Client: The target is a bacterial GIY-YIG domain-containing protein: MKVFVYIVKCVDNSLYTGISKNLKNRLWQHNNSKLVAKSLRGKLPVVLVYSETHKTMGEALKRESEIKSWRREKKLKLINSLH

The starting nanobody is: QVQLQESGGGLVQAGGSLRLSCAASERTISMVIAGWYRQAPGKEREFVATIWENGSTNYADSVKGRFTISRDNAKNTVYLQMNSLKPEDTAVYYCAANIEISDNIRAYWGQGTQVTVSS

The two are predicted to dock like this:
Amino acid sequence: MKVFVYIVKCVDNSLYTGISKNLKNRLWQHNNSKLVAKSLRGKLPVVLVYSETHKTMGEALKRESEIKSWRREKKLKLINSLH
Amino acid sequence: QVQLQESGGGLVQAGGSLRLSCAASERTISMVIAGWYRQAPGKEREFVATIWENGSTNYADSVKGRFTISRDNAKNTVYLQMNSLKPEDTAVYYCAANIEISDNIRAYWGQGTQVTVSS
């Protein structure tokens, strides 16, 4: 099983952390449908700036919670660590 | 490894035009979302324009009506046509793409190309 933990950047430069089994579809939903997360309304379009995969939903939920607890600077460090 | 390469930057007088290009290095990729961001000295990188694989586009308010994003899927290339350029458009322009490879989607950034608009 593959579960994505991801970060998108909003038009106002704010960051949003989410989780999905189908990241491509989730990005479409955020930008093009009423299924967008409530906190992202008014901040569209969003663009994927980071993703990682986990083998289980439990591992992914734990990681999502960890990233959500971080200050912006730490999230940006994670985003910029990709080669 | 996928790499994004920008080209087409340079020096132009106010009111002029430039066309930026961004080419992906790999043939077997899908740019699900591609876009342009810019960063002026001392400022955060800001959104300019995005284009989806289905052709849907979005623009920052500051460039609407002046800039046009387009894509050529056969060449894995994204373009930004910049018209009616202003000194405020001076920045390093970065290409970004969300690229799907083998059922994974990841974010990629180019190295940037300088655009300088003189008054």
């Amino acid at each position: 099983m593959k579960v994505f933990v991801y970060i998108v950047k909003c038009v106002d430069n704010s960051l949003y952390t989410g989780i999905s089994k189908n990241l491509k579809n989730r990005l479409w939903q955020h930008n093009n449908s009423k299924l967008v997360a409530k906190s992202l309304r008014g901040k569209l379009p969003v663009v994927l700036v980071y993703s990682e995969t986990h083998k289980t939903m439990g591992e992914a939920l734990k990681r999502e919670s960890e990233i959500k607890s971080w200050r912006r600077e730490k999230k940006l460090k994670l985003i910029n660590s990709l080669h | 490894q996928v790499q994004l390469q920008e080209s087409g930057g340079g020096l132009v007088q106010a009111g002029g035009s430039l066309r930026l290009s961004c080419a992906a290095s790999e043939r077997t990729i899908s740019m699900v979302i591609a876009g342009w961001y810019r960063q002026a000295p001392g400022k955060e990188r800001e959104f300019v324009a995005t284009i989806w694989e289905n052709g849907s586009t979005n623009y920052a308010d500051s460039v609407k009506g002046r800039f046009t994003i387009s894509r050529d899927n056969a060449k894995n290339t994204v373009y930004l046509q910049m018209n009616s350029l202003k000194p405020e458009d001076t920045a390093v322009y970065y290409c970004a793409a969300n690229i799907e490879i083998s059922d994974n989607i990841r974010a990629y950034w180019g190295q940037g190309t300088q655009v300088t608009v003189s008054s």

Consultant: None of these binders has been made or assayed; structures and outcomes alike are predictions.

Client: Numbering each chain sequentially, which way does binding move with binder Arg106 to Ile plus Ala107 to Gly?

Consultant: Downward, in the prediction, so the starting design remains the incumbent. In CDR3, Arg106 grazes target Leu48 and Ser51, while Ala107 rests against target Val49. The variant has no reliable pose. Glycine removes a methyl group and loosens the backbone, but either swap could be responsible.

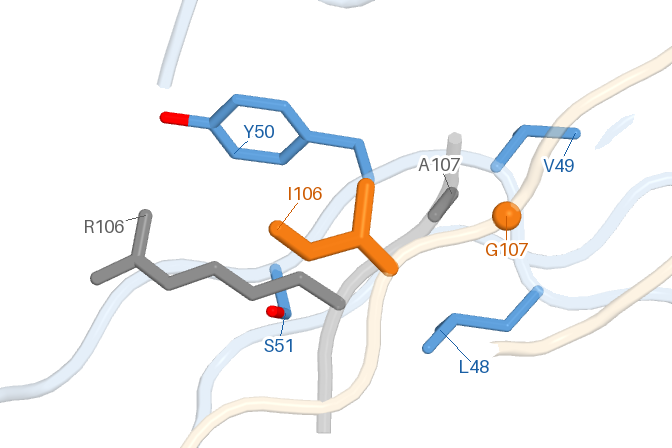
Arg106 to Ile and Ala107 to Gly, with old side chains gray, new ones orange, and target Leu48 through Ser51 blue. In every panel, a dashed line is a polar contact in that particular model; the discussion ignores those that don't recur across predictions.

Client: Does Asn58 to Phe make a weaker or stronger partner?

Consultant: Neither, as modelled, and the incumbent stays. Both side chains at this CDR2 position lie against target Pro45, so the ring finds no new partner. Elsewhere, binder Glu44 loses its hydrogen bond to target Asn13.

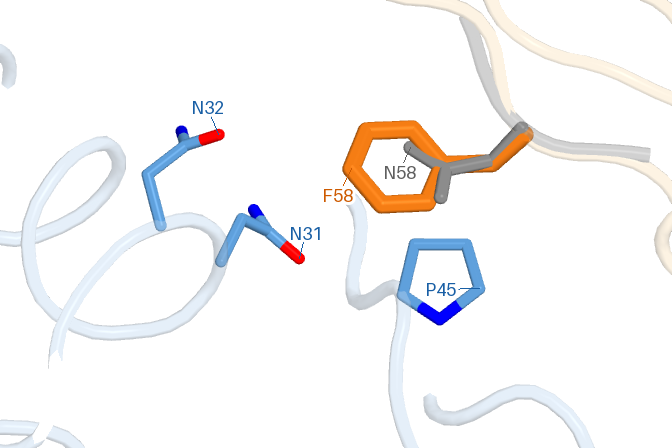
Asn58 to Phe, with target Asn31, Asn32 and Pro45.

Client: Say we swap Ser56 to Tyr. Gain, loss or no real change?

Consultant: No real change is predicted, so serine stays. Ser56, in CDR2, only brushes target Trp28. Tyrosine reaches target Asn32, and binder Ile105 picks up target Lys24, but these added contacts bring no evident benefit.

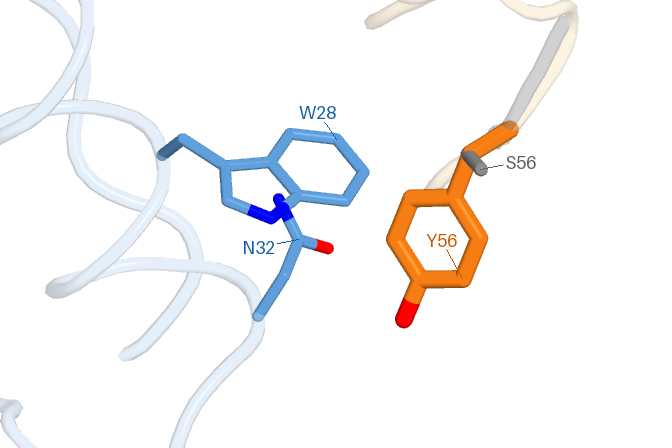
Ser56 to Tyr, with target Trp28 and Asn32.

Client: Is Glu53 to Asp with Ser56 to Arg better, worse or a tie?

Consultant: A computed tie, and neither is kept. The shorter aspartate preserves CDR2's salt bridge to target Lys24. Arginine lies against target Asn32 and hydrogen-bonds to it, while binder Asn54 loses contact with target Trp28. The gains and losses may cancel.

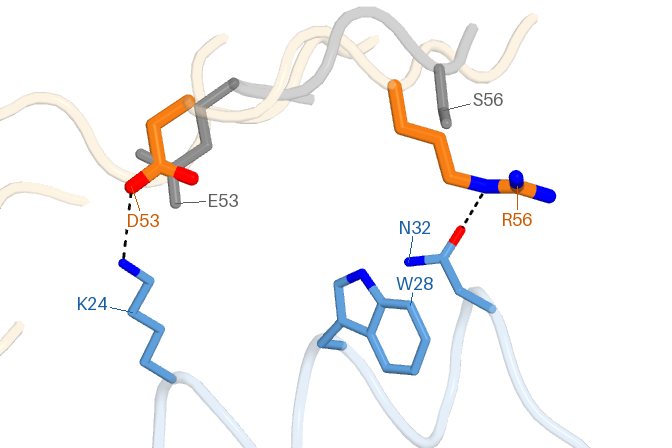
Glu53 to Asp and Ser56 to Arg, with target Lys24, Trp28 and Asn32.

Client: How would you describe the impact of Asn98 to Leu?

Consultant: Strongly negative, by prediction, so the incumbent holds. Asn98, in CDR3, touches target Leu48 and hydrogen-bonds to its backbone. Leucine is similar in size but cannot make that bond, which may explain why no dependable complex emerges.

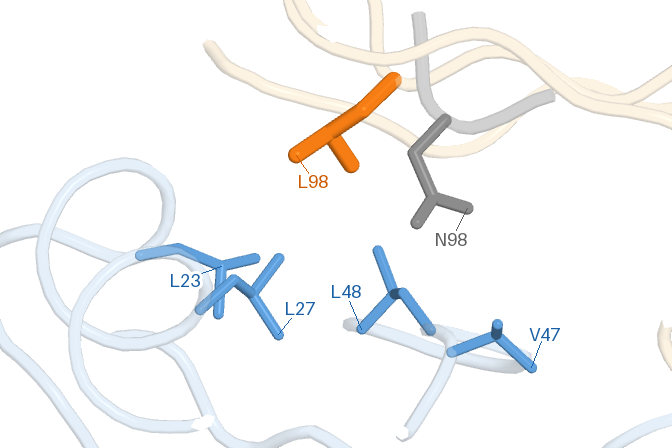
Asn98 to Leu, with target Leu23, Leu27, Val47 and Leu48.

Client: Would Asn54 to Ile plus Asn104 to Asp outcompete the incumbent?

Consultant: No, it is expected to lose. Asn54 in CDR2 leans on target Trp28, and Asn104 in CDR3 hydrogen-bonds to target Lys2. Aspartate might seem to suit a lysine, but the variant's placement is uncertain, and the two swaps' effects cannot be separated.

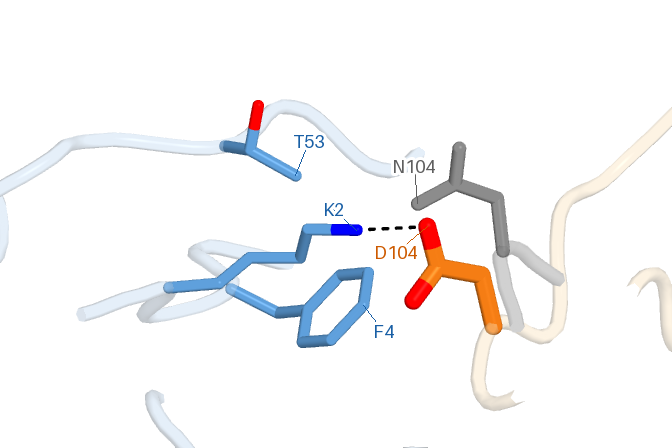
Asn104 to Asp, with target Lys2, Phe4 and Thr53.

Client: Which direction does binding take with Asn98 to Pro?

Consultant: Steeply downward, as computed, so asparagine stays. Proline also lacks the amide that bonds to the backbone of target Leu48, and its ring may distort the base of CDR3. No trustworthy pose shows its contacts.

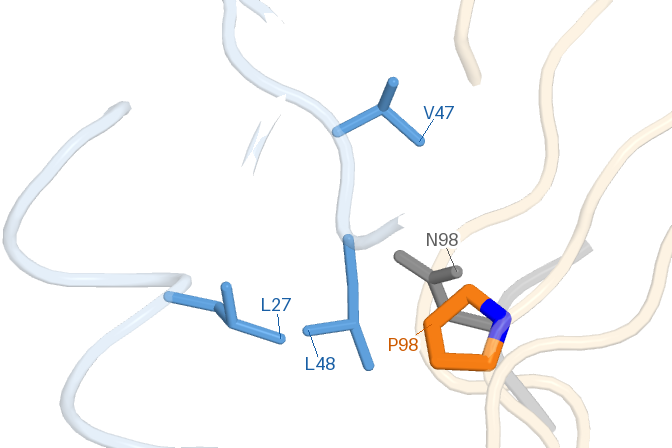
Asn98 to Pro, with target Leu27, Val47 and Leu48.

Client: Is the Ile105 to Leu design a weaker or stronger partner?

Consultant: Stronger, the prediction says, and it becomes the incumbent. This CDR3 residue keeps its contact with target Leu23 and its backbone hydrogen bond to target Ser51, and now reaches target Leu48 too. Moving the branch one carbon outward probably fits this hydrophobic patch better.

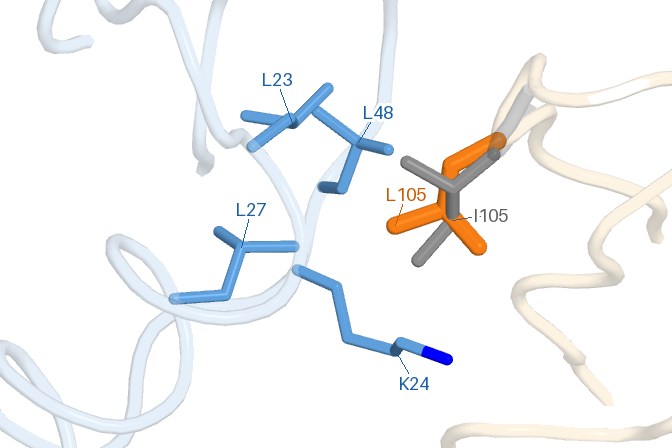
Ile105 to Leu, with target Leu23, Lys24, Leu27 and Leu48.

Client: Suppose we add Ile33 to Leu and Glu53 to Trp. Gain, loss or no real change?

Consultant: A large predicted gain, and both join Leu105 in the incumbent. In CDR1, position 33 shifts from target Leu27 to Val47. Binder position 53 trades its salt bridge with target Lys24 for packing against target Trp28, and binder Asn104 regains its hydrogen bond to target Lys2. Better nonpolar fit may outweigh the lost charge pair, though neither swap can take sole credit.

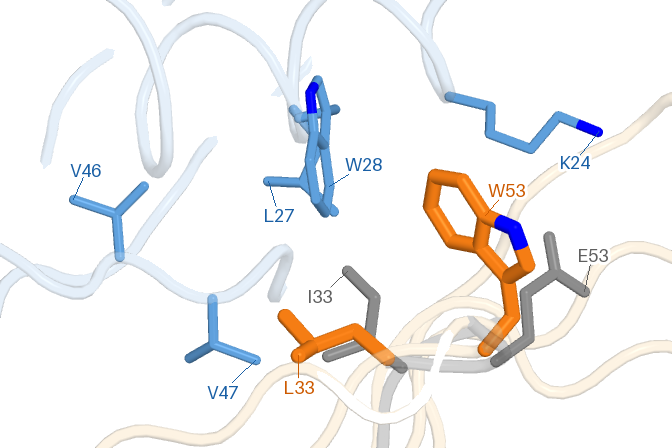
Ile33 to Leu and Glu53 to Trp, with target Lys24, Leu27, Trp28 and Val47.

Client: Tag Asn98 to Ile as better, worse or a tie.

Consultant: Far worse, as modelled, so it is dropped. In the incumbent, Asn98 nestles against target Leu27 and Leu48 while bonding to the latter's backbone. Isoleucine yields no credible pose, suggesting that matching the greasy neighbors cannot replace that bond.

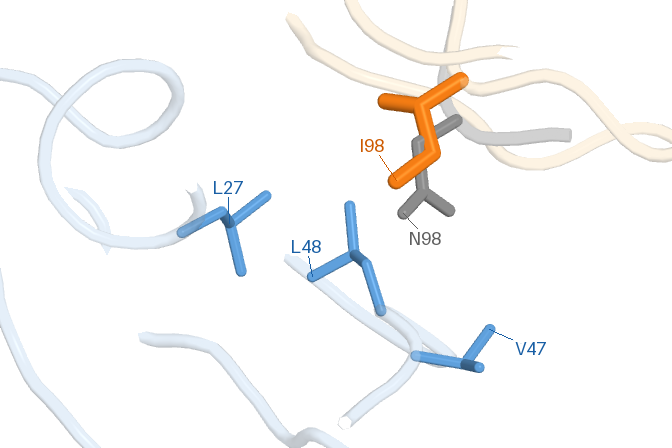
Asn98 to Ile, with target Leu27, Val47 and Leu48.

Client: What impact does Trp52 to Val have?

Consultant: A very negative one is expected, and tryptophan stays. Its broad ring in CDR2 spans Leu27, Trp28 and Asn31 on a target helix. Valine is probably too small to cover that surface, and the variant cannot be placed with confidence.

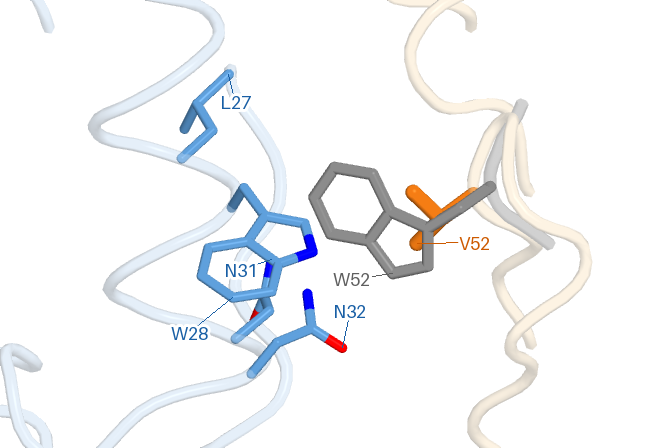
Trp52 to Val, with target Leu27, Trp28, Asn31 and Asn32.

Client: Would Asp103 to Trp with Leu105 to Phe beat the incumbent?

Consultant: No, it is predicted to lose badly. Asp103, in CDR3, skims target Lys2 and Phe4, whereas tryptophan there makes a backbone hydrogen bond to Lys2. Phe105 retains leucine's contacts with target Leu23, Lys24, Leu48 and Ser51 and adds Leu27, while binder Glu44 gains a salt bridge to target Arg72. These contacts do not explain the loss; crowding is one possibility.

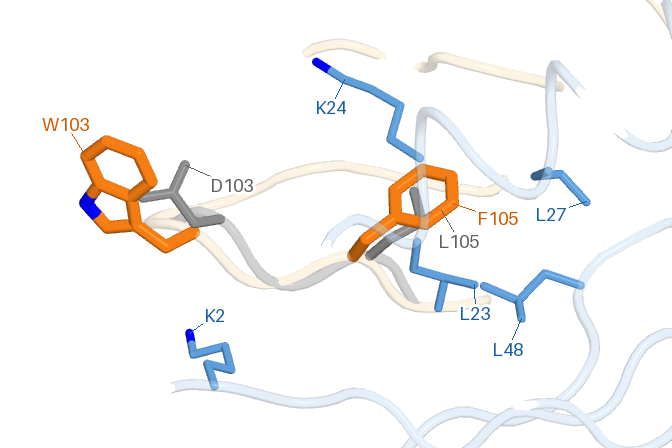
Asp103 to Trp and Leu105 to Phe, with target Lys2, Leu23, Lys24, Leu27 and Leu48.

Client: Where does binding go with Trp52 to Met plus Ala107 to Val?

Consultant: Sharply downward in the prediction, so neither is kept. Methionine holds target Leu27 and Trp28 but misses Asn31; valine, like alanine, meets target Val49. Binder Leu33 and Asn58 gain contacts with target Leu27 and Pro45, respectively, while binder Asn54 loses target Trp28 and binder Asn104 its bond to target Lys2. Losing the ring is a plausible cause, given Trp52 to Val, but Val107 may contribute.

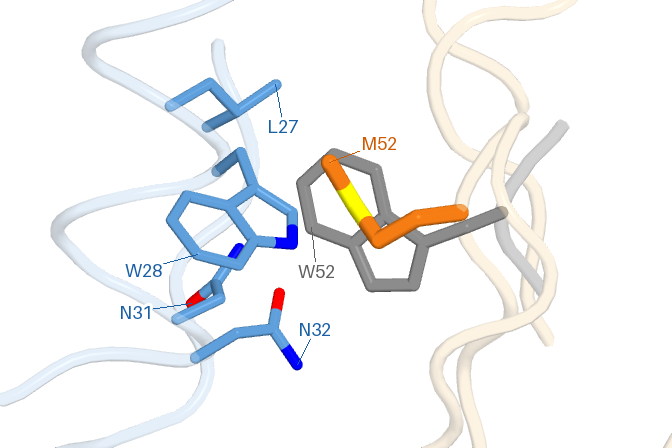
Trp52 to Met, with target Leu27, Trp28, Asn31 and Asn32.

Client: Does Asn98 to Tyr give a weaker or stronger partner?

Consultant: Much weaker, as computed, leaving the incumbent in place. No convincing pose emerges. Tyrosine can donate a hydrogen bond, but its hydroxyl probably sits too far out to replace asparagine's link to the backbone of target Leu48.

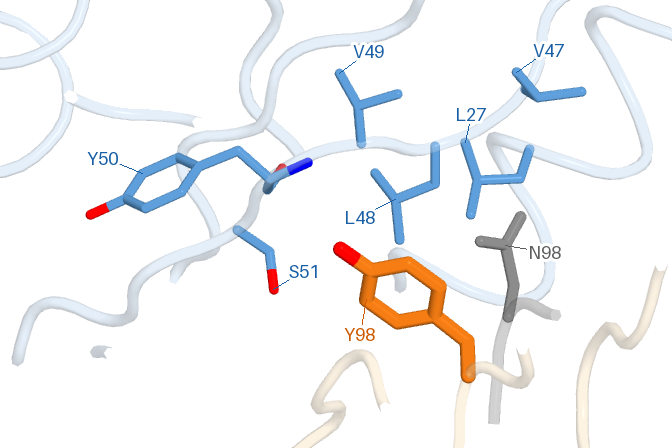
Asn98 to Tyr, with target Leu27 and Val47 through Ser51.

Client: Say we introduce Leu33 to Val. Gain, loss or no real change?

Consultant: A large modelled loss, so leucine stays. Leu33 sits against target Val47, whereas the shorter valine gives that up and scarcely reaches target Leu27. Reach seems to matter here, consistent with the original isoleucine also missing Val47.

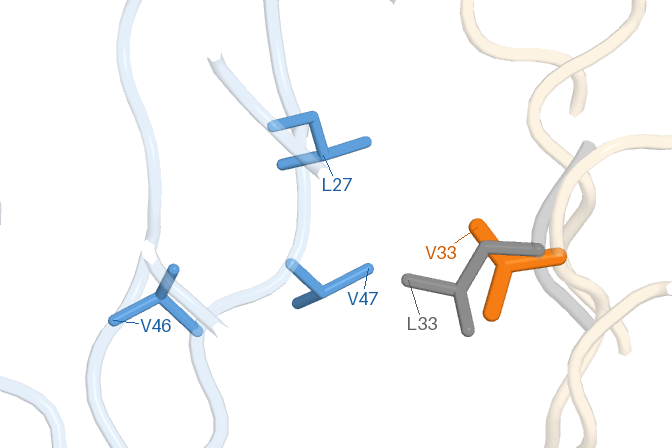
Leu33 to Val, with target Leu27, Val46 and Val47.

Client: Better, worse or a tie for Leu105 to Pro?

Consultant: Far worse, by prediction, and it is set aside. Leu105 fits against target Leu23, Lys24 and Leu48, with a backbone hydrogen bond to target Ser51. Proline is shorter and lacks a backbone NH, so it could disrupt both packing and bonding, though its pose is unresolved.

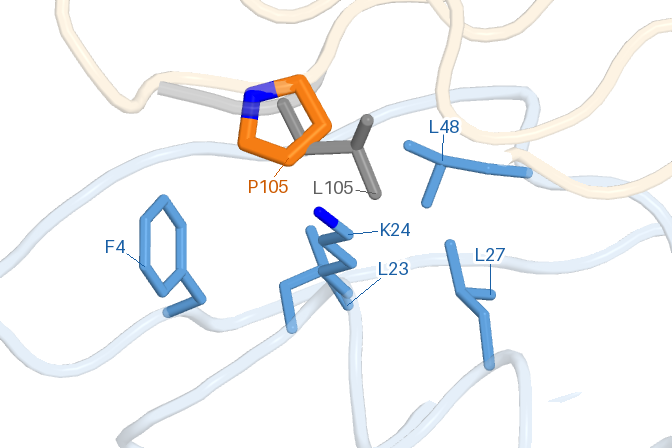
Leu105 to Pro, with target Phe4, Leu23, Lys24, Leu27 and Leu48.

Client: How would you describe the impact of Ala107 to Pro?

Consultant: Positive, as modelled, making this the incumbent. Proline keeps alanine's contact with target Val49 and adds target Leu48. Its ring offers that strand more nonpolar surface and may also steady CDR3.

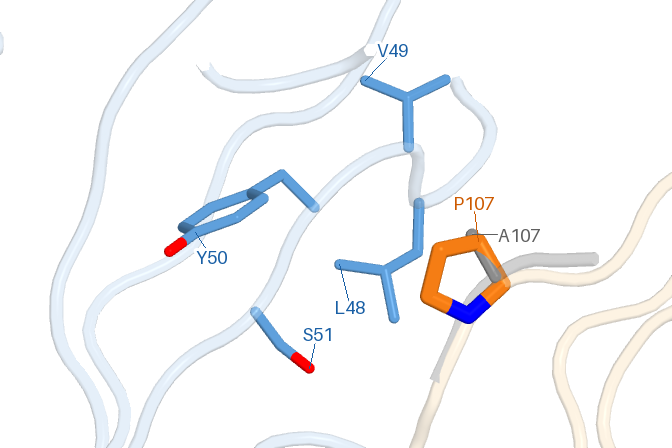
Ala107 to Pro, with target Leu48 through Ser51.

Client: Which design is best overall?

Consultant: The one carrying Ile33 to Leu, Glu53 to Trp, Ile105 to Leu and Ala107 to Pro, predicted to bind far better than the start: QVQLQESGGGLVQAGGSLRLSCAASERTISMVLAGWYRQAPGKEREFVATIWWNGSTNYADSVKGRFTISRDNAKNTVYLQMNSLKPEDTAVYYCAANIEISDNLRPYWGQGTQVTVSS

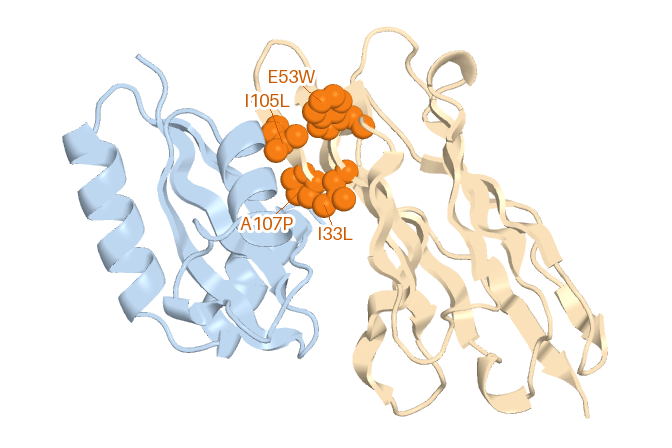
The whole final complex, target pale blue and binder pale orange, with side chains that differ from the start as orange spheres.

Client: What does this target want from a binder?

Consultant: The predictions favor fitted nonpolar packing around well-placed hydrogen bonds. On the binder, that means Asn98's small amide for the backbone of target Leu48, Trp52's broad ring across the target helix, Leu33 reaching target Val47, Leu105 against target Leu23 and Leu48, and Pro107 on target Leu48 and Val49. Trp53 is favored alongside Leu33, but its own contribution is uncertain, and it is not among the final design's main contacts.

Around these, binder Val32 and Glu100 meet target Lys24, the latter through a salt bridge, and binder Asp103 and Asn104 hydrogen-bond to target Lys2. In the nanobody framework, Tyr37 covers target Val47, Phe47 covers target Val11 and Pro45, and Glu44 and Arg45 hydrogen-bond to target Asn13.

The predictions show no benefit from the larger side chains tried at binder positions 56 and 58. They disfavor replacing Asn98, shrinking Trp52 or Leu33, putting proline at 105, and pairing bulky aromatics at 103 and 105.